The starting design was a 64-residue minibinder, an opening loop followed by two helices, set against an Asteraceae protein with a Bet v I/major latex protein domain.

Target: MANVSSWELEIKSSIAASKVFNEFILKFFEFLAQNVIPKEFGITFTTLEGDGGVGSIKLMSFLDDQFPSVKYKVKGIDLENFTYNLAMIKEENGNEYESTLSEMKVISSTDGGCVFKQKNIDFEAISEDEIETQKEQLAQYFEVFEAIVIQEDSTDS

Starting binder: MPKFNPNPDDPEELVRQKLPVAKMFLRQAPKLAWGDDNDELIQKLFEMLEKRAEEEIEKIKKEK

Computed backbone of the complex, before any changes:
Amino acid sequence: MANVSSWELEIKSSIAASKVFNEFILKFFEFLAQNVIPKEFGITFTTLEGDGGVGSIKLMSFLDDQFPSVKYKVKGIDLENFTYNLAMIKEENGNEYESTLSEMKVISSTDGGCVFKQKNIDFEAISEDEIETQKEQLAQYFEVFEAIVIQEDSTDS
Amino acid sequence: MPKFNPNPDDPEELVRQKLPVAKMFLRQAPKLAWGDDNDELIQKLFEMLEKRAEEEIEKIKKEK
């Protein structure tokens, strides 16, 4: 099948670019495990191969074995320019392939905040409704992150 | 969409706020990775998440 979908989202934030890059992008699964997905849900995130750099394989696993694990591969990191590229790996009939590529970037703003940008490419096309759902979900993950950071800053005062 | 409060007065409220966010994430990733015909498996996942959230709320109530 040759149908491909892509979408892009930009989010403006008052949070510094380096913090968004390090904590929302590079440590996204740690952010989820610490703040969104309680350990009681039986879901874990591990690095199966590599040290987290390019070529690393990351794994989301379920305690209940009826749920297959989800694999991700780190495709690119640029620490100077705050970019991070992550592929989701789909398994079908004993074969693995990269089904989705997420390209993430953060750009510093002159006022001390940033602009977060993400482009997703789905190599098996998804509907327009699903694209809108995914964009809304990404925006919501970012809002949760912002709420946590803002709360942390408030307690430091 | 209500604003997420990471430190609510009621700890049961934190569990209630996290569940829908967790379900959003856990619908997208498995749906894209598990291949076609995964709706029943995603439904079972959601039932497990709801059950574990209810169990956590009950534990919080018993510790009061």

All structures and binding outcomes here were computed, not measured. The binder's first helix lay among target helices, near Val36, Phe41 and Tyr141, and reached a sheet at Met60 and Val70. Binder Trp34 and the second helix covered target Phe62 and Phe67, while the opening loop rested along target Val144 to Gln151.

## Variant 1: V21G

Binder Val21, in the first helix, packed against target Val36, Tyr141 and Val144. The predicted call on V21G: no difference. Glycine gave up that packing but made a backbone hydrogen bond to Tyr141, which may have offset the loss. The starting design remained the running best.

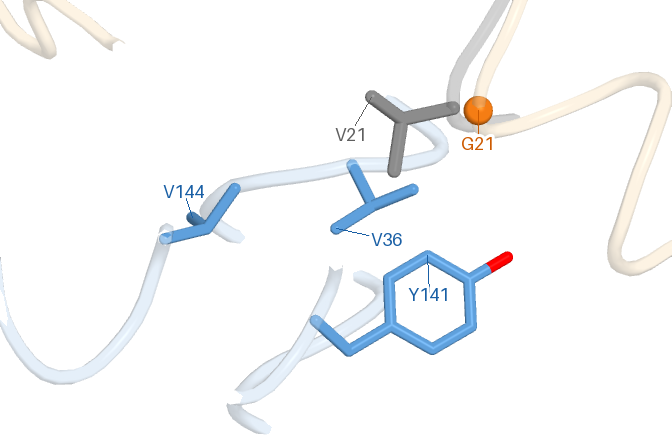
V21G near target Val36, Tyr141 and Val144, with the old side chain gray, the new residue orange and target residues blue. Throughout, dashed lines are the polar contacts of just the one model drawn; the discussion ignores those that don't recur across predictions.

## Variant 2: A33E

Binder Ala33 ended the first helix against target Val70 and Met88. In summary, A33E was a neutral change in predicted binding. Glutamate kept Val70 and traded Met88 for Lys90, hydrogen-bonding to its backbone. The site apparently had room for a longer, charged side chain.

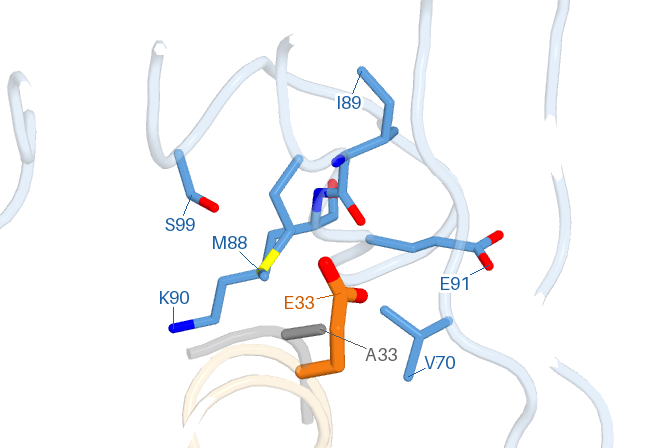
A33E with target Val70, Met88 and Lys90.

## Variant 3: R27H

Binder Arg27, in the first helix, formed a salt bridge with target Glu130. Here R27H kept predicted binding steady. The shorter histidine made no lasting target contact, suggesting that the bridge contributed little, as is common when water competes for the charges.

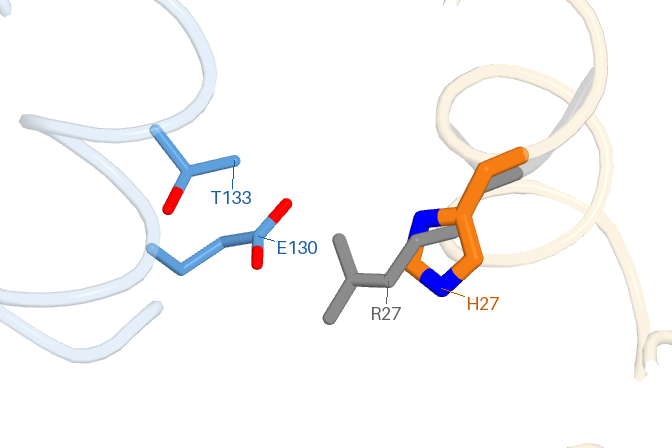
R27H with target Glu130 and Thr133.

## Variant 4: L49Y

Binder Leu49, in the second helix, rested on target Phe41. Were the binder to take on L49Y, no change in binding would be expected. Tyrosine also reached target Ile43 and Phe62, but binder Leu26 lost Met60 and Phe62, so the ring may merely have redistributed the packing.

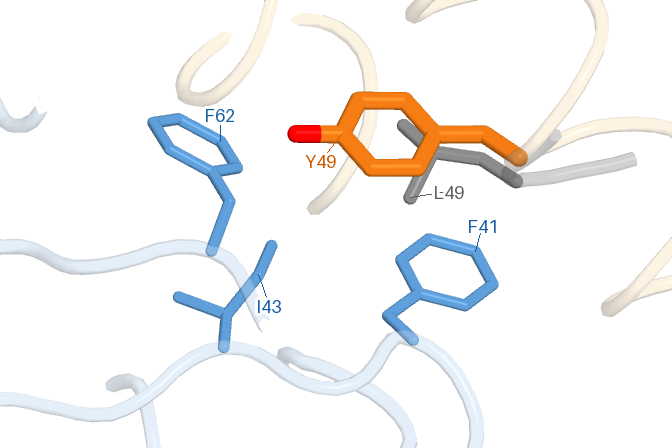
L49Y with target Phe41, Ile43 and Phe62.

## Variant 5: L45F

Binder Leu45, in the second helix, sat against target Phe62 and Phe67. The predicted call on L45F: worse. Phenylalanine kept both and added Ile43, while binder Leu26 lost Phe62. The ring may have crowded a cluster that leucine already fitted, though the contacts alone did not settle this.

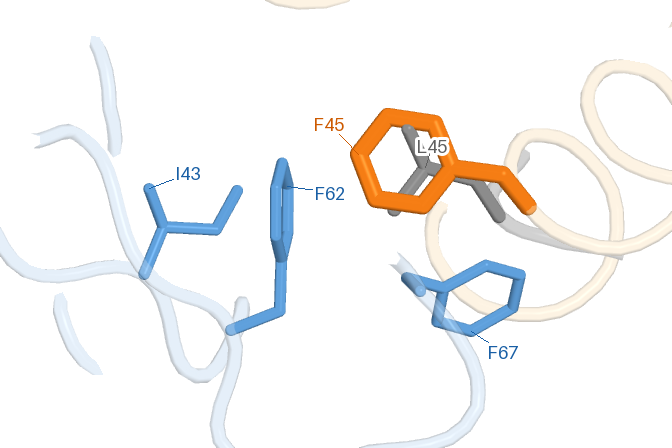
L45F with target Ile43, Phe62 and Phe67.

## Variant 6: F4Y

Binder Phe4, in the opening loop, touched target Val144. F4Y amounted to a neutral change in modelled binding. Tyrosine kept Val144, added Ala147 and Ile148, and hydrogen-bonded to the backbone of Asn35, although some first-helix contacts dropped away. Either aromatic ring seemed to suit this nonpolar patch.

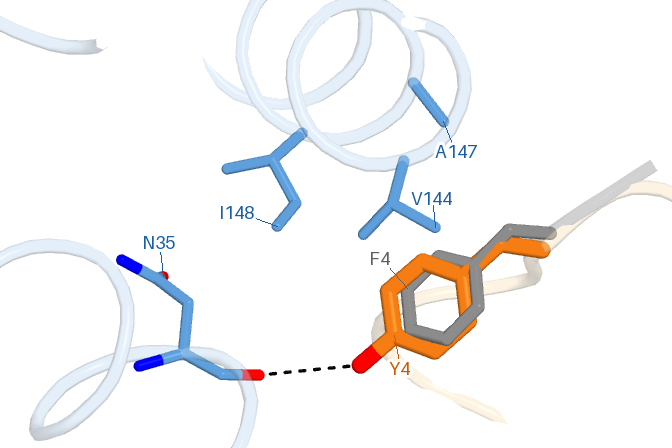
F4Y with target Asn35, Val144, Ala147 and Ile148.

## Variant 7: Q28N

Binder Gln28, in the first helix, hydrogen-bonded to target Glu130, Gln134 and Gln137 and packed against both glutamines. Here Q28N left predicted binding level. Asparagine, one carbon shorter, retained only the packing on Gln134, so the hydrogen bonds were probably worth little.

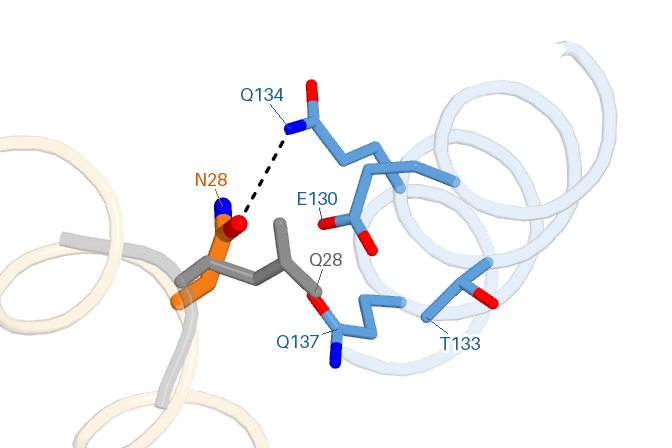
Q28N with target Glu130, Gln134 and Gln137.

## Variant 8: R27K

This substitution kept the positive charge of binder Arg27, the salt-bridge partner of target Glu130. With R27K, the expected result was no change in binding. Lysine did not form the bridge and only grazed target Gln137. As with histidine, the charge pair appeared dispensable.

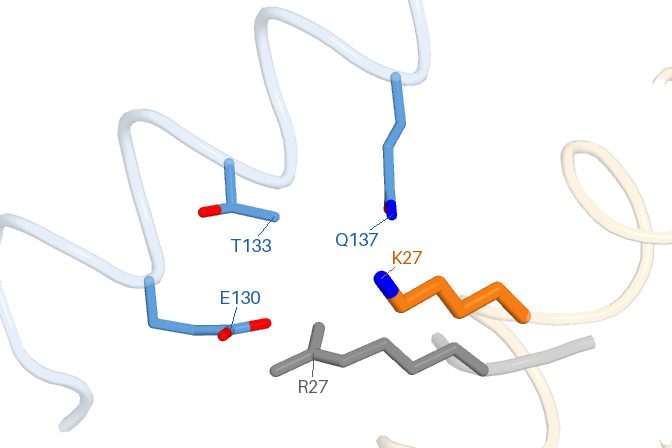
R27K with target Glu130, Thr133 and Gln137.

## Variant 9: M24I

Binder Met24, in the first helix, lay along target Gln137, Gln140 and Tyr141. The computed call on M24I: no difference. Isoleucine lost Gln137 but kept the other two and gained a backbone hydrogen bond to Tyr141. Another nonpolar side chain could apparently cover the tyrosine equally well.

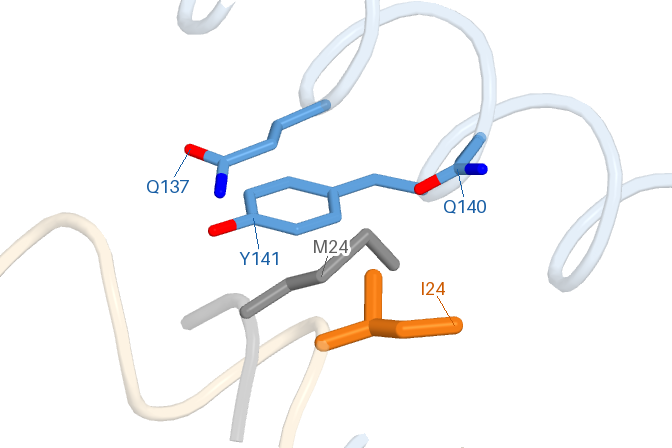
M24I with target Gln137, Gln140 and Tyr141.

## Variant 10: P6W

Binder Pro6, in the opening loop, nestled against target Ala147, Ile148 and Gln151. In summary, P6W was a predicted setback. The binder shifted, tryptophan touched only Val144, and binder Phe25 lost target Phe45 and its backbone hydrogen bond to Tyr141. The compact, rigid proline probably seated the loop better than a bulky ring could.

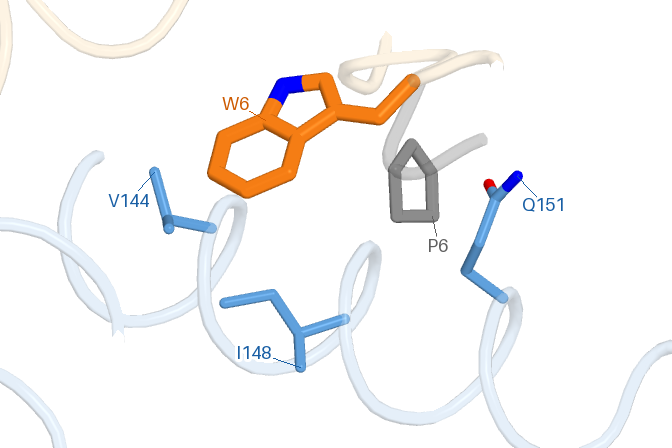
P6W with target Val144, Ile148 and Gln151, the old binder laid onto the new pose.

## Variant 11: A22P

Binder Ala22, within the first helix, faced target Phe41. Here A22P sharply lowered predicted binding. No reliable bound arrangement emerged, leaving no contacts to interpret. Proline cannot donate a backbone hydrogen bond and probably distorted the helix in the middle of the interface.

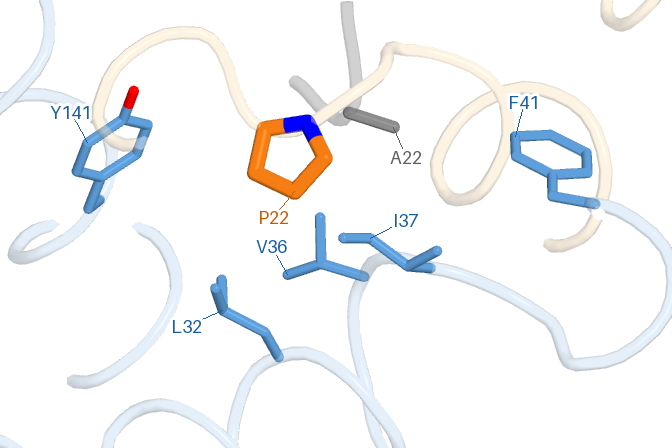
A22P overlaid on the earlier design's pose, with target Val36, Ile37, Phe41 and Tyr141.

## Variant 12: M1S

Binder Met1, at the amino terminus, just brushed target Gln140. Were the binder to adopt M1S, predicted binding would be unchanged. Serine had no stable contact, and the binder moved: its Leu14 met target Ala147 and Ile148, while its Pro6 left Ile148 and Gln151. These exchanges may have balanced out.

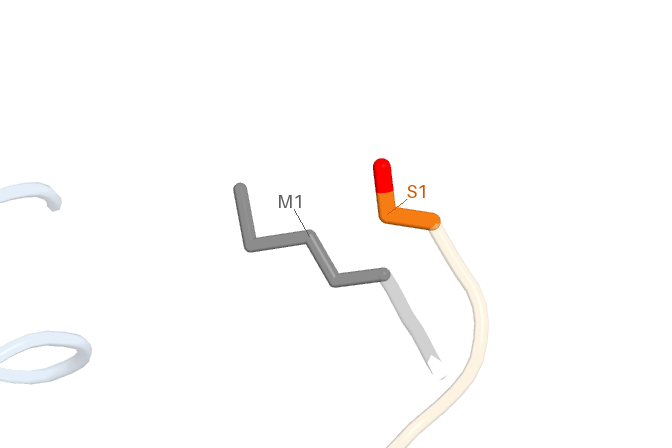
M1S, the old binder laid onto the new pose, with no target residue near enough to draw.

## Variant 13: F25I

Binder Phe25, in the first helix, reached in among target Leu32, Ile37, Phe45, Met60 and Tyr141, with a backbone hydrogen bond to Tyr141. The predicted call on F25I: better. It became the running best.

Isoleucine retained only the packing on Leu32 and Tyr141. Elsewhere, binder Phe4 gained target Ile148, Ala29 gained Val70, and Gln28 made a backbone hydrogen bond to Gln134, though Leu26 and Ala33 lost contacts. The smaller side chain may have let the helix settle more comfortably.

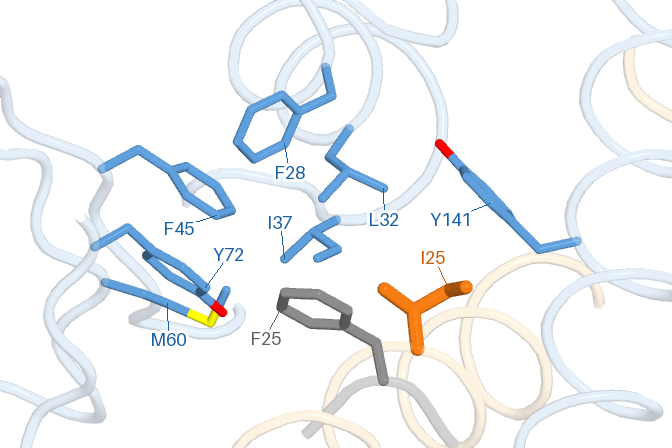
F25I with target Leu32, Ile37, Phe45, Met60 and Tyr141.

## Variant 14: F4R

In the running best, binder Phe4 packed on target Val144 and Ile148. F4R amounted to a large setback in predicted binding. The binder could no longer be placed with confidence. Since tyrosine had been tolerated earlier, the likely problem was replacing a ring with a flexible, charged side chain over nonpolar residues.

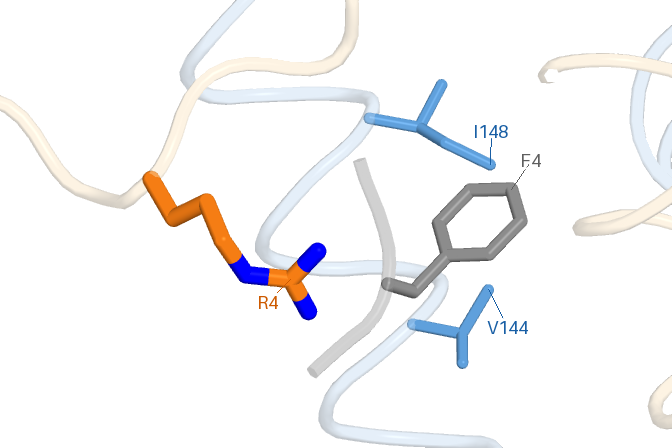
F4R overlaid on the earlier design's pose, with target Val144 and Ile148.

## Variant 15: M24R

Binder Met24 still lay against target Gln137, Gln140 and Tyr141. Here M24R lowered modelled binding steeply. Arginine packed on Gln137 and hydrogen-bonded to Gln140 but left Tyr141, and binder Arg27 lost its salt bridge. Methionine and isoleucine had both covered Tyr141, suggesting that nonpolar contact there mattered more than an added hydrogen bond.

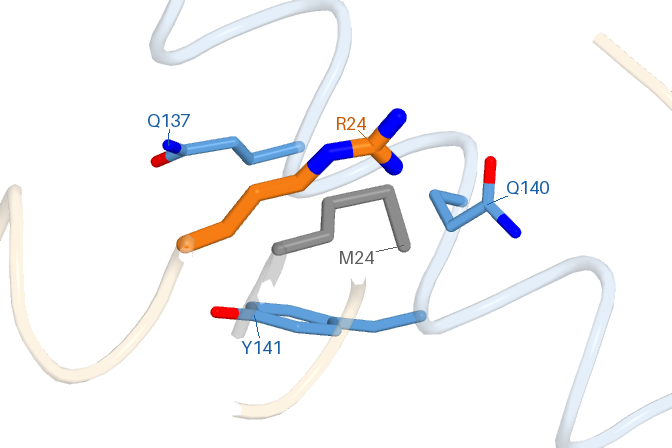
M24R with target Gln137, Gln140 and Tyr141.

## Variant 16: Q28M

Binder Gln28 now packed on target Gln134 and Gln137, bonding to Gln134 through both side chain and backbone. With Q28M, the expected result was an improvement in binding. It joined F25I in the running best.

Methionine kept the backbone bond and the Gln137 contact, and reached target Leu138. Shortening to asparagine had cost nothing, so the site probably had little need of an amide and gained from a long nonpolar chain reaching the leucine.

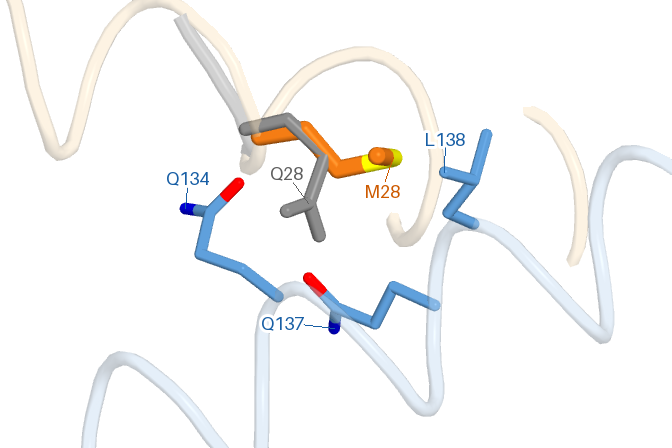
Q28M with target Gln134, Gln137 and Leu138.

## Variant 17: L45A

Binder Leu45 spanned target Phe62 and Phe67. The predicted call on L45A: far worse. Alanine touched only Phe67, probably leaving a gap beside Phe62. With phenylalanine also unfavorable, the position seemed to need a side chain of about leucine's size and shape.

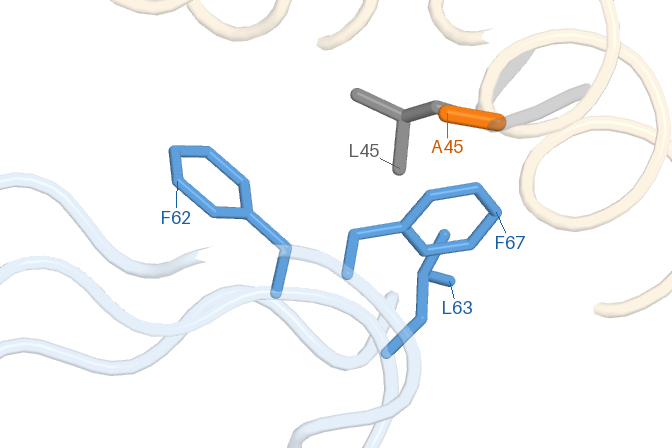
L45A with target Phe62, Leu63 and Phe67.

## Variant 18: A53G

Binder Ala53, in the second helix, rested against target Phe41. In summary, A53G was neutral for predicted binding. Glycine scarcely reached the ring, so the lost methyl group probably supplied only a minor part of the packing around it.

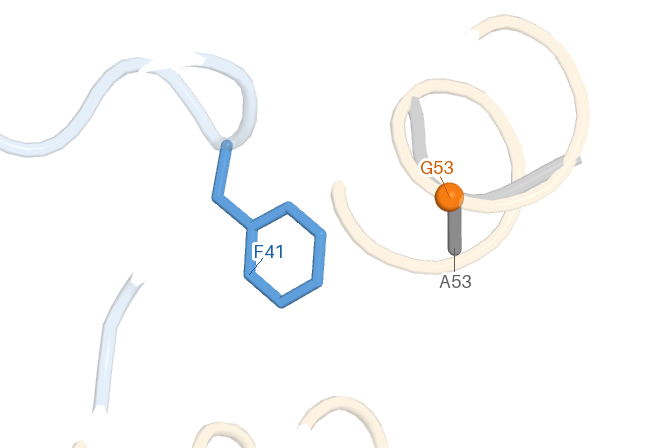
A53G with target Phe41.

## Variant 19: M1S

In the running best, now carrying F25I and Q28M, binder Met1 had no persistent target contact. Here M1S raised predicted binding, and it was carried forward. Serine made no persistent contact either, so the interface did not explain the gain. The same substitution had been neutral in the starting design, making this a weak basis for any general rule.

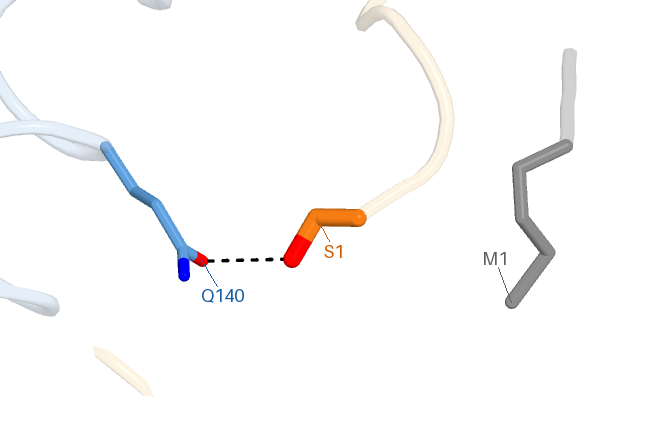
M1S with target Gln140, the old binder laid onto the new pose.

## The final design

The best design overall combined M1S, F25I and Q28M. Its predicted binding was far better than that of the start, and its interface was modelled with confidence.

Final binder: SPKFNPNPDDPEELVRQKLPVAKMILRMAPKLAWGDDNDELIQKLFEMLEKRAEEEIEKIKKEK

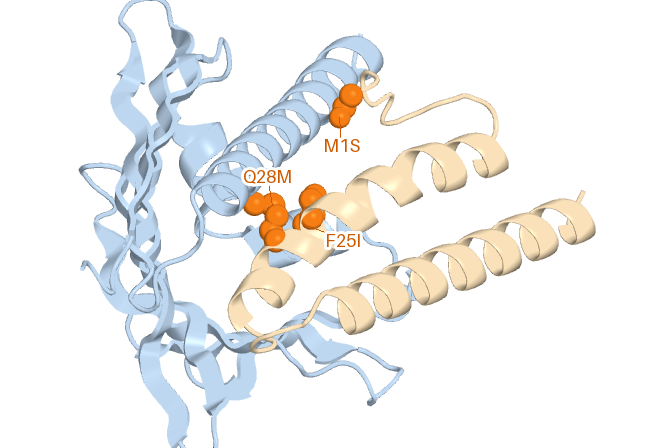
The final complex, with the target pale blue, the binder pale orange and side chains that differ from the start as orange spheres.

## What this target wants

The predictions favored well-fitted nonpolar side chains. On the binder's first helix, that meant methionine or isoleucine at 24 against target Tyr141, isoleucine over phenylalanine at 25 beside Leu32 and Tyr141, and methionine at 28 reaching Leu138. On the second helix, leucine at 45 best suited target Phe62 and Phe67, which the untested binder Trp34 also covered. In the opening loop, they favored an aromatic ring at 4 over target Val144 and Ile148, and proline at 6.

Binder positions 21, 27, 33, 49 and 53 tolerated the substitutions tried, and extra contacts or hydrogen bonds alone did not ensure a gain. The predictions argued against arginine at 4 or 24, tryptophan at 6, proline at 22, and either alanine or phenylalanine at 45.